The binder covered a surface built from three stretches of its target, a GGDEF domain-containing protein from a Candidatus Rokubacteria bacterium: a short helical region with exposed hydrophobic side chains, an extended loop, and a positively charged helix end and turn. The binder itself was an 84-residue minibinder.

Target sequence: MRRGGARLGLHRAGGRRLTEALGELDGVYTIAMVDIDHFKMFNDTYGHDAGDQLLRMIGGRLAQVGGGGHSFRYGGEEFAVIFSATVLDDALPHLETLRHSIESTGFGLRGPERSRRHDGTRPTRPTQRVSVSVSIGAAQASRRAAPAHDVLDAADAALYRAKRSGRNRVCT

Starting binder sequence: MKVLEVKRKEGGILVKIEVDGEEYTYIYGLLDPENMELYKKDKEAFLKQIEKSIELSKELNAERYAKVLEIVLKELKKIIKEEE

Folding the sequences together gives this model.
Amino acid sequence: MRRGGARLGLHRAGGRRLTEALGELDGVYTIAMVDIDHFKMFNDTYGHDAGDQLLRMIGGRLAQVGGGGHSFRYGGEEFAVIFSATVLDDALPHLETLRHSIESTGFGLRGPERSRRHDGTRPTRPTQRVSVSVSIGAAQASRRAAPAHDVLDAADAALYRAKRSGRNRVCT
Amino acid sequence: MKVLEVKRKEGGILVKIEVDGEEYTYIYGLLDPENMELYKKDKEAFLKQIEKSIELSKELNAERYAKVLEIVLKELKKIIKEEE
């Protein structure tokens, strides 16, 4: 089981580092850890340019998460979402909506050339779609202020359970 | 849904399906750290974990995903038998 500080990358969201945001938390809040399912195989299959595009798509979806969540890139394929002043039960529906949206939309790949650029009459569209998903682990701070890193570790442990139970789900 | 193709790739399995005239490719990576460690140490336990994952996915009403996992499980059983 992987735990702890080696996973506390310093990635920015809107000019703020994750560690800075964690240090500002007080009272009740919820942290979610998000990981792209099977990302290594995605890259090995479709190349790193496609992988970078997938990371941008997922990051964009996380940036628009509801419920007042603020997202951060945590690692190569991992993200964190912080819901200030929010109990777990209130954050969960927004996380599930996000997970479902990613699964339902998929990721469009440009296949063999089907459009003719000089023709102008045939719009470019993906010729294949890859079903992509995320696993999410979430944890709430207790009513007493707990160190934010303990809540992050609990969310990370929940993420591990999501992966172990089949991926493409939210665990707490 | 209609299964169009099941393909072995280095590091995993691809499953191509058709739903309502649209094609989707699912990928399942064996080289993920959680998968690789259990797969190498206890292949029967690994298969049982996937069986459990199928059951849990059905409980969550993720029927398409559960069916894809069933296809992955079947292919993994073939791979393991071939390795014996």

All structures and outcomes here came from computation, and no affinity was measured.

In the starting model, the binder's third strand paired with target Arg129 and Ser131 and ran past target His38, Met41 and Phe42. The binder's helices faced the target stretch from Tyr160 to Arg169. Each design carried one edit to the baseline, meaning the best binder up to that point, and was compared with it.

## Design 1: position 62

The edit p.Ala62Glu was predicted to be neutral. The binder's loop alanine had made no lasting target contact, whereas glutamate formed a salt bridge with target Arg99 and a hydrogen bond with His100. It also lay near target Glu103, whose like charge may have offset those gains. The baseline was kept.

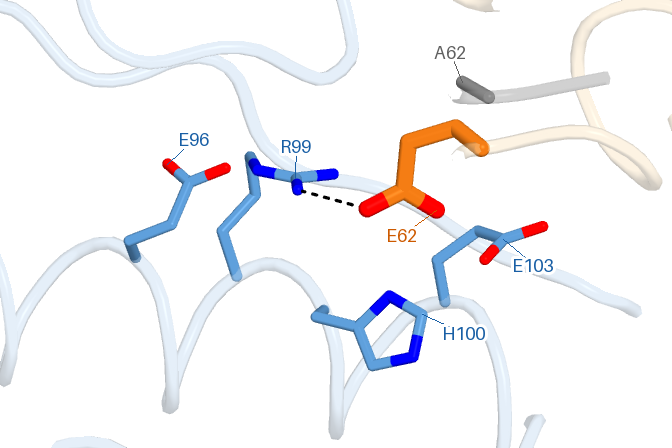
p.Ala62Glu near target Arg99, His100 and Glu103, with the old side chain gray, the new one orange and target residues blue. These views use one predicted model apiece and draw its polar contacts as dashes; a bond that most other predictions lack is treated as absent in the text.

## Design 2: position 65

With p.Tyr65Arg, computed binding went down sharply, and no reliable complex was modelled. The tyrosine, in the binder's third helix, had hydrogen-bonded to the backbone of target Gly166 and rested against Asn168. Arginine probably suited this spot poorly because it removed the ring and brought positive charge toward target Arg167 and Arg169. Tyrosine stayed.

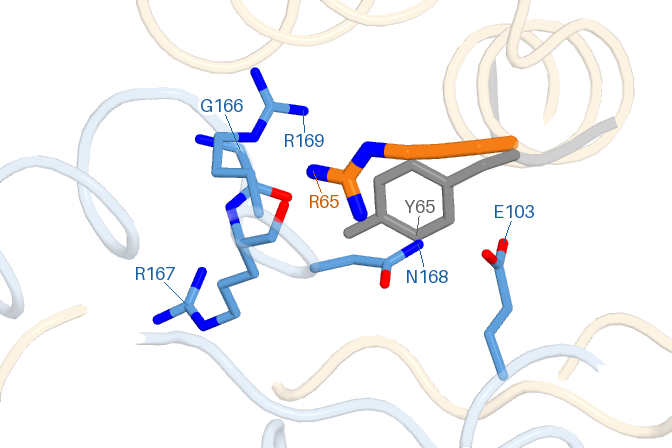
p.Tyr65Arg laid onto the baseline pose, near target Gly166, Arg167, Asn168 and Arg169.

## Design 3: position 27

Predicted affinity was about the same after p.Ile27Leu. On the binder's third strand, isoleucine had touched target His38, Met41 and Phe42; leucine kept the latter two and exchanged His38 for Val130. This hydrophobic patch apparently accepted either isomer, and the edit was not carried forward.

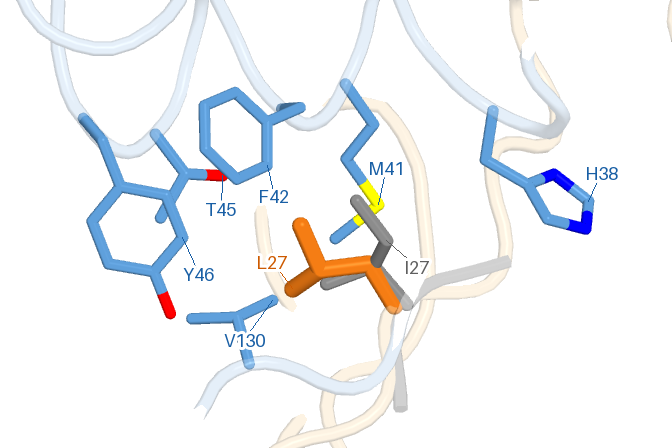
p.Ile27Leu among target His38, Met41, Phe42 and Val130.

## Design 4: position 29

The design with p.Gly29Ser ranked worse and was set aside. Serine preserved the glycine's backbone hydrogen bond to target His38 and added contact with His38 and Met41, while binder Ile27 shifted from target His38 toward Tyr46. Even a small side chain may have crowded this part of the third strand.

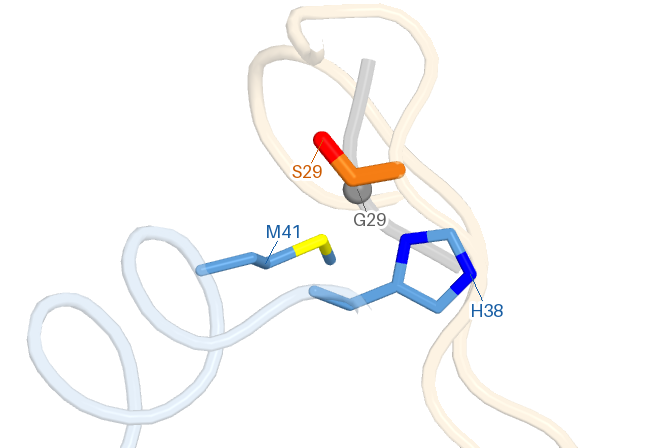
p.Gly29Ser beside target His38 and Met41.

## Design 5: position 23

Computed binding hardly moved with p.Glu23Gln. Both the glutamate and the glutamine only grazed target Arg129, so the charge at this third-strand position seemed to matter little. The baseline was unchanged.

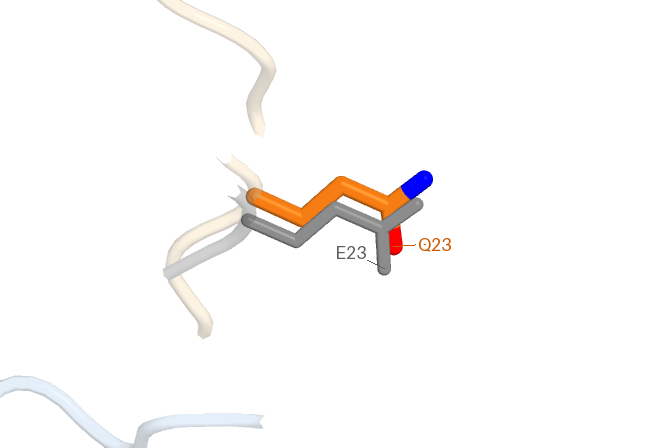
p.Glu23Gln, with no target residue close enough to be drawn.

## Design 6: position 57

The edit p.Ser57Asp was predicted to impair binding severely, leaving the binder without a dependable placement. The serine, in the second helix, had hydrogen-bonded to target Arg169. Aspartate might seem a natural partner for arginine, but its larger, charged group may not have fitted the space or been costly to bury. Serine was retained.

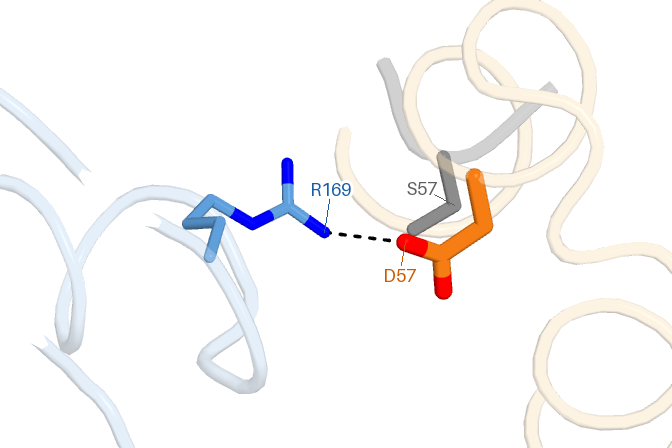
p.Ser57Asp next to target Arg169.

## Design 7: position 22

Predicted affinity was lower with p.Glu22Gln, which was discarded. The third-strand glutamate had only brushed target Arg129, and glutamine made no persistent contact. Elsewhere, binder Tyr24 lost its contact with target Arg129, and binder Tyr26 its hydrogen bond to target Ser131. Longer-range attraction to the arginine may have helped position the strand, although so faint a contact explains little by itself.

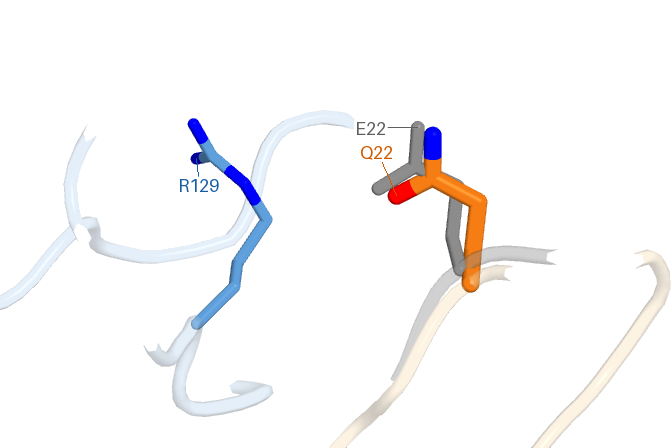
p.Glu22Gln near target Arg129.

## Design 8: position 25

Introducing p.Thr25Tyr was predicted to be strongly deleterious, and the complex could not be modelled with confidence. The binder's threonine had formed backbone-to-backbone hydrogen bonds with target Arg129 and Ser131. Tyrosine has the same backbone groups, so its bulky ring probably kept the chains from pairing closely. Threonine remained.

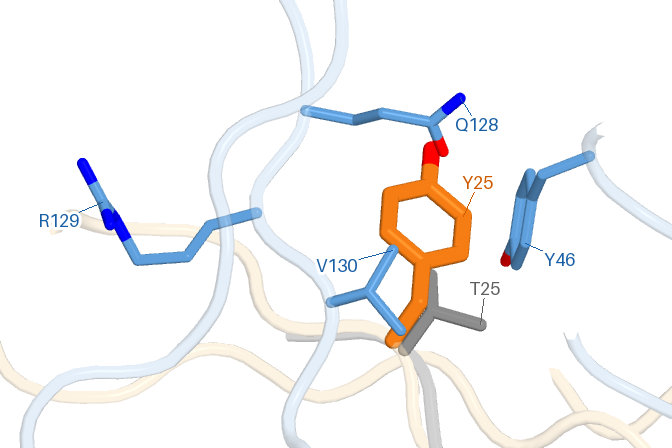
p.Thr25Tyr with target Tyr46, Gln128, Arg129 and Val130.

## Design 9: position 27

After p.Ile27Phe, the design ranked far worse and had no trustworthy bound arrangement. The patch formed by target His38, Met41 and Phe42 had accommodated isoleucine, but a rigid aromatic ring was probably too large for it. The starting binder was still the baseline.

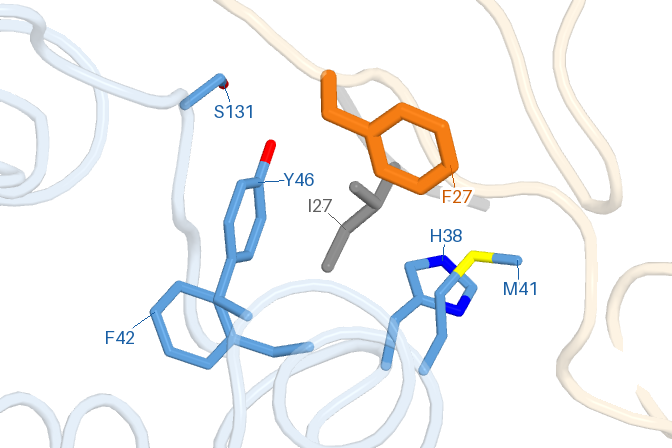
p.Ile27Phe facing target His38, Met41, Phe42 and Tyr46.

## Design 10: position 27

The edit p.Ile27Pro was predicted to improve binding, and this design became the baseline. Proline gave up target His38 and Phe42 and lay against Met41 and Val130. Binder Leu14 reached target Thr45. Binder Asp32 lost its salt bridge to target Arg167 and its hydrogen bond to His38, instead resting against His38 and bonding to the Phe39 backbone.

Leucine had also reached target Val130 without a predicted gain, so that contact alone was an unlikely cause. Proline's compact ring and restricted backbone may have let the neighbouring binder residues settle more favorably.

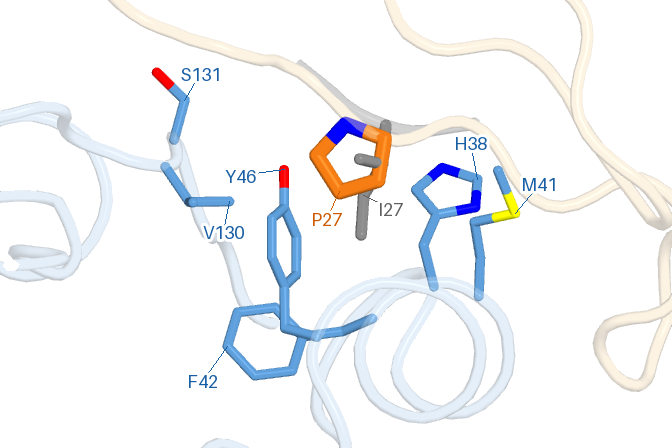
p.Ile27Pro with target His38, Met41, Phe42 and Val130.

## Design 11: position 29

On the proline-containing baseline, p.Gly29Ser sent computed binding down steeply. Glycine had still hydrogen-bonded through its backbone to target His38, but with serine no convincing complex emerged. The same edit had cost less earlier, suggesting that the new arrangement left even less room here. Glycine was kept.

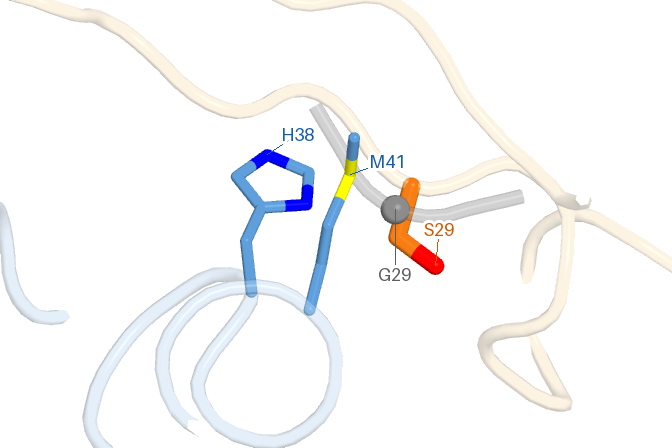
p.Gly29Ser shown against target His38 and Met41.

## Design 12: position 27

Predicted affinity was much lower with p.Pro27Met. Methionine kept target Met41, lost Val130 and extended to Phe42, Thr45 and Tyr46. Meanwhile, binder Leu14 lost target Met41 and Thr45, and binder Asp32 no longer rested on target His38. The long side chain apparently gained its contacts at its neighbours' expense, so proline stayed.

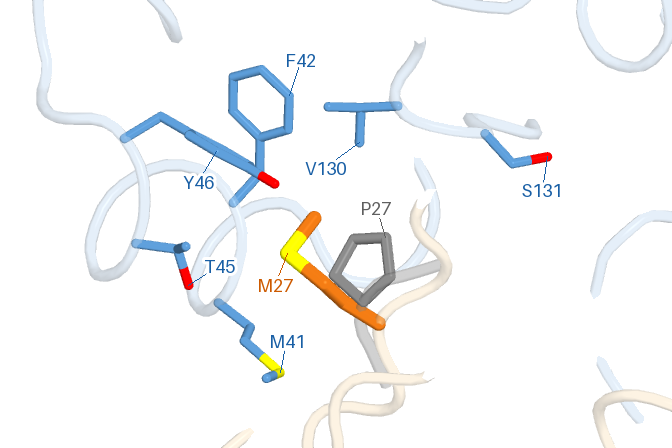
p.Pro27Met among target Met41, Phe42, Thr45, Tyr46 and Val130.

## Design 13: position 28

The design carrying p.Tyr28Ile ranked far worse and was dropped. Both side chains touched target His38 from the third strand. However, binder Asp32 lost its hydrogen bonds to the backbone of target Phe39 and Lys40 and returned to a salt bridge with Arg167. The aromatic ring may have helped hold the binder's following loop in place.

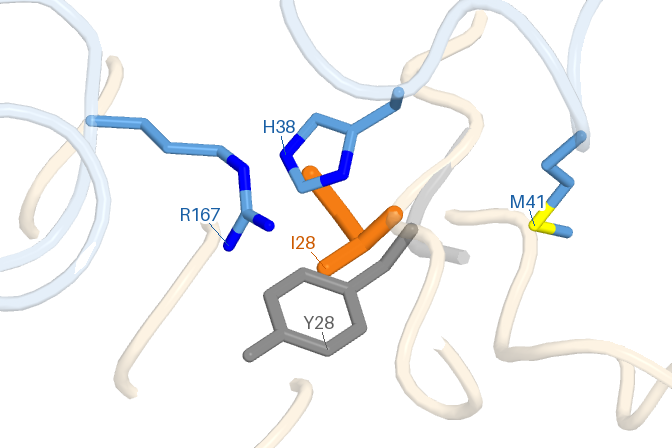
p.Tyr28Ile near target His38, Met41 and Arg167.

## Design 14: position 49

Computed binding went up with p.Gln49Tyr, which joined Pro27 in the baseline. In the binder's second helix, glutamine had touched and hydrogen-bonded to target Arg164. Tyrosine lay against Arg164 and Gly166 and hydrogen-bonded to Arg167 and the Lys163 backbone. Binder Glu34 regained a salt bridge with target Arg167, while binder Ser53 lost its hydrogen bonds to the backbone of target Ser165 and Gly166. A broad ring tipped with a hydroxyl seemed to suit this turn, supplying both surface contact and polar bonding.

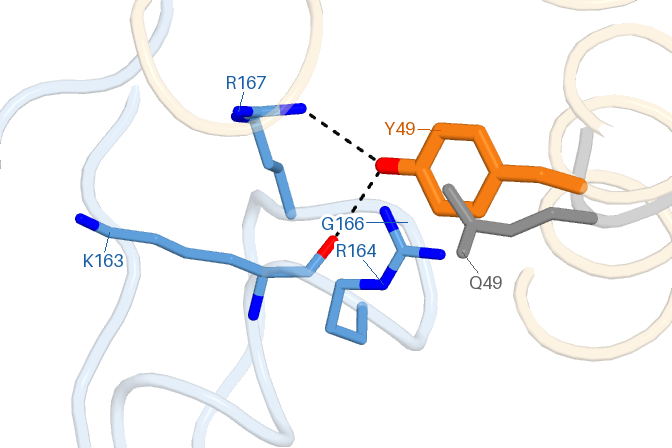
p.Gln49Tyr beside target Lys163, Arg164, Gly166 and Arg167.

## Design 15: position 29

The edit p.Gly29Lys was predicted to be highly deleterious, and the binder's placement became uncertain. Where glycine had allowed a close backbone approach to target His38, lysine added a long side chain and a positive charge near target Lys40. Given the serine results, crowding was the simpler inference. The baseline stood.

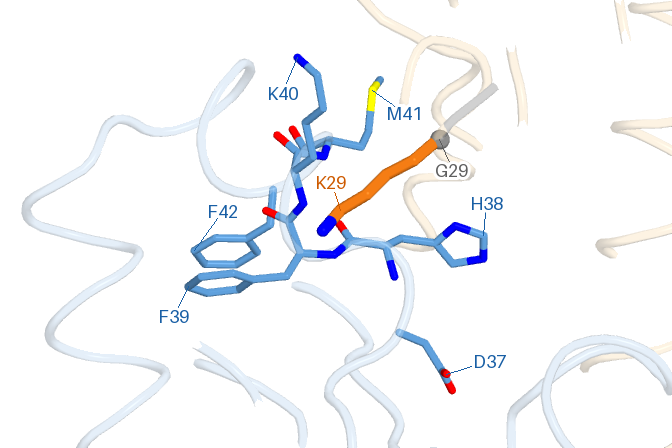
p.Gly29Lys laid onto the baseline pose, beside target Asp37 through Phe42.

## Design 16: position 32

With p.Asp32Asn, predicted affinity was far lower. The aspartate, in the loop after the binder's third strand, had touched target His38 and Lys40 and hydrogen-bonded to the backbone of Phe39, Lys40 and Met41. Asparagine bonded to target His38 and Arg167 instead. Backbone NH groups at the start of a helix favor a negatively charged acceptor, which probably explains why the neutral amide was a poor substitute. Aspartate was retained.

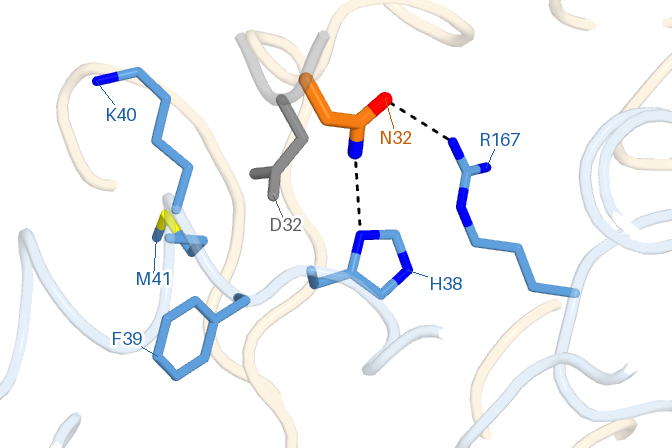
p.Asp32Asn with target His38, Phe39, Lys40, Met41 and Arg167.

## Design 17: position 9

Swapping one basic residue for another, p.Lys9Arg was predicted to leave binding essentially unchanged. Either side chain reached from the binder's first strand to target Met41, presumably through its hydrocarbon portion. A salt bridge appeared between binder Glu22 and target Arg129 without improving the ranking, and lysine stayed.

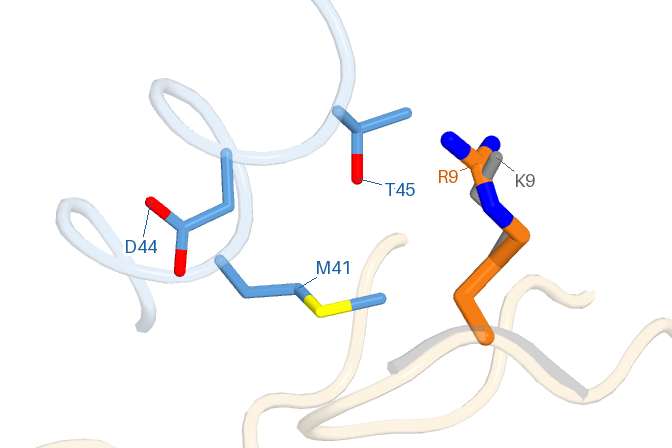
p.Lys9Arg near target Met41, Asp44 and Thr45.

## Design 18: position 29

The edit p.Gly29Pro was predicted to impair binding greatly, and no credible bound structure was found. Proline adds a ring, lacks the backbone NH and restricts backbone angles, any of which could have disrupted the hydrogen bond that glycine made to target His38. As with serine and lysine, the baseline kept its glycine.

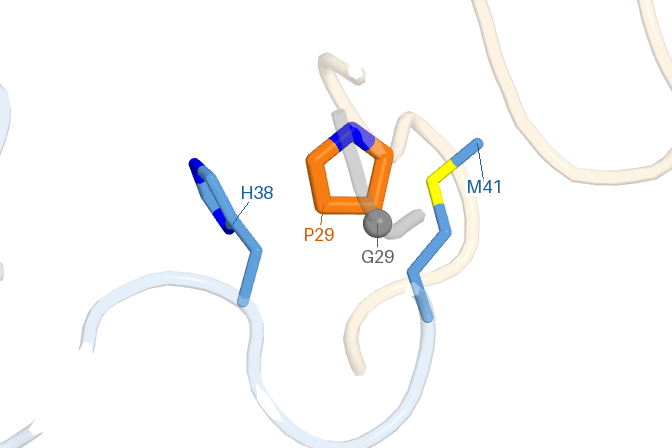
p.Gly29Pro next to target His38 and Met41.

## The resulting binder

The best design overall was design 14, carrying p.Ile27Pro + p.Gln49Tyr. It ranked far better than the starting binder, and its interface was modelled with confidence.

Final binder sequence: MKVLEVKRKEGGILVKIEVDGEEYTYPYGLLDPENMELYKKDKEAFLKYIEKSIELSKELNAERYAKVLEIVLKELKKIIKEEE

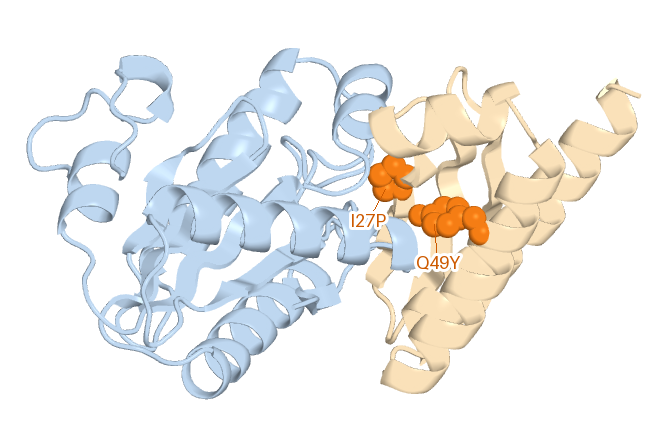
The whole final complex, with the target pale blue, the binder pale orange and the side chains that differ from the start as orange spheres.

## What the target wants from a binder

The predictions favored a close-fitting third strand in the binder: a small threonine at 25, pairing through its backbone with target Arg129 and Ser131; a compact proline at 27 against target Val130; and tyrosine at 28 and glycine at 29, both at target His38. Just beyond the strand, they favored aspartate at 32, bonded to the backbone of target Phe39 to Met41.

Against the target's basic stretch from Lys163 to Arg169, the preferred binder residues were tyrosines at 49 and 65, each combining ring contact with hydrogen bonding, and a small, neutral serine at 57. Binder positions 9, 23 and 62 tolerated the single alternative tried at each.

The predictions argued against bulky or long side chains at 25 and 27, every tested replacement of Gly29, isoleucine at 28, aspartate at 57, arginine at 65, and neutralizing Glu22 or Asp32. Extra contacts from one side chain were not enough, and appeared to help only when the rest of the interface still fitted around it.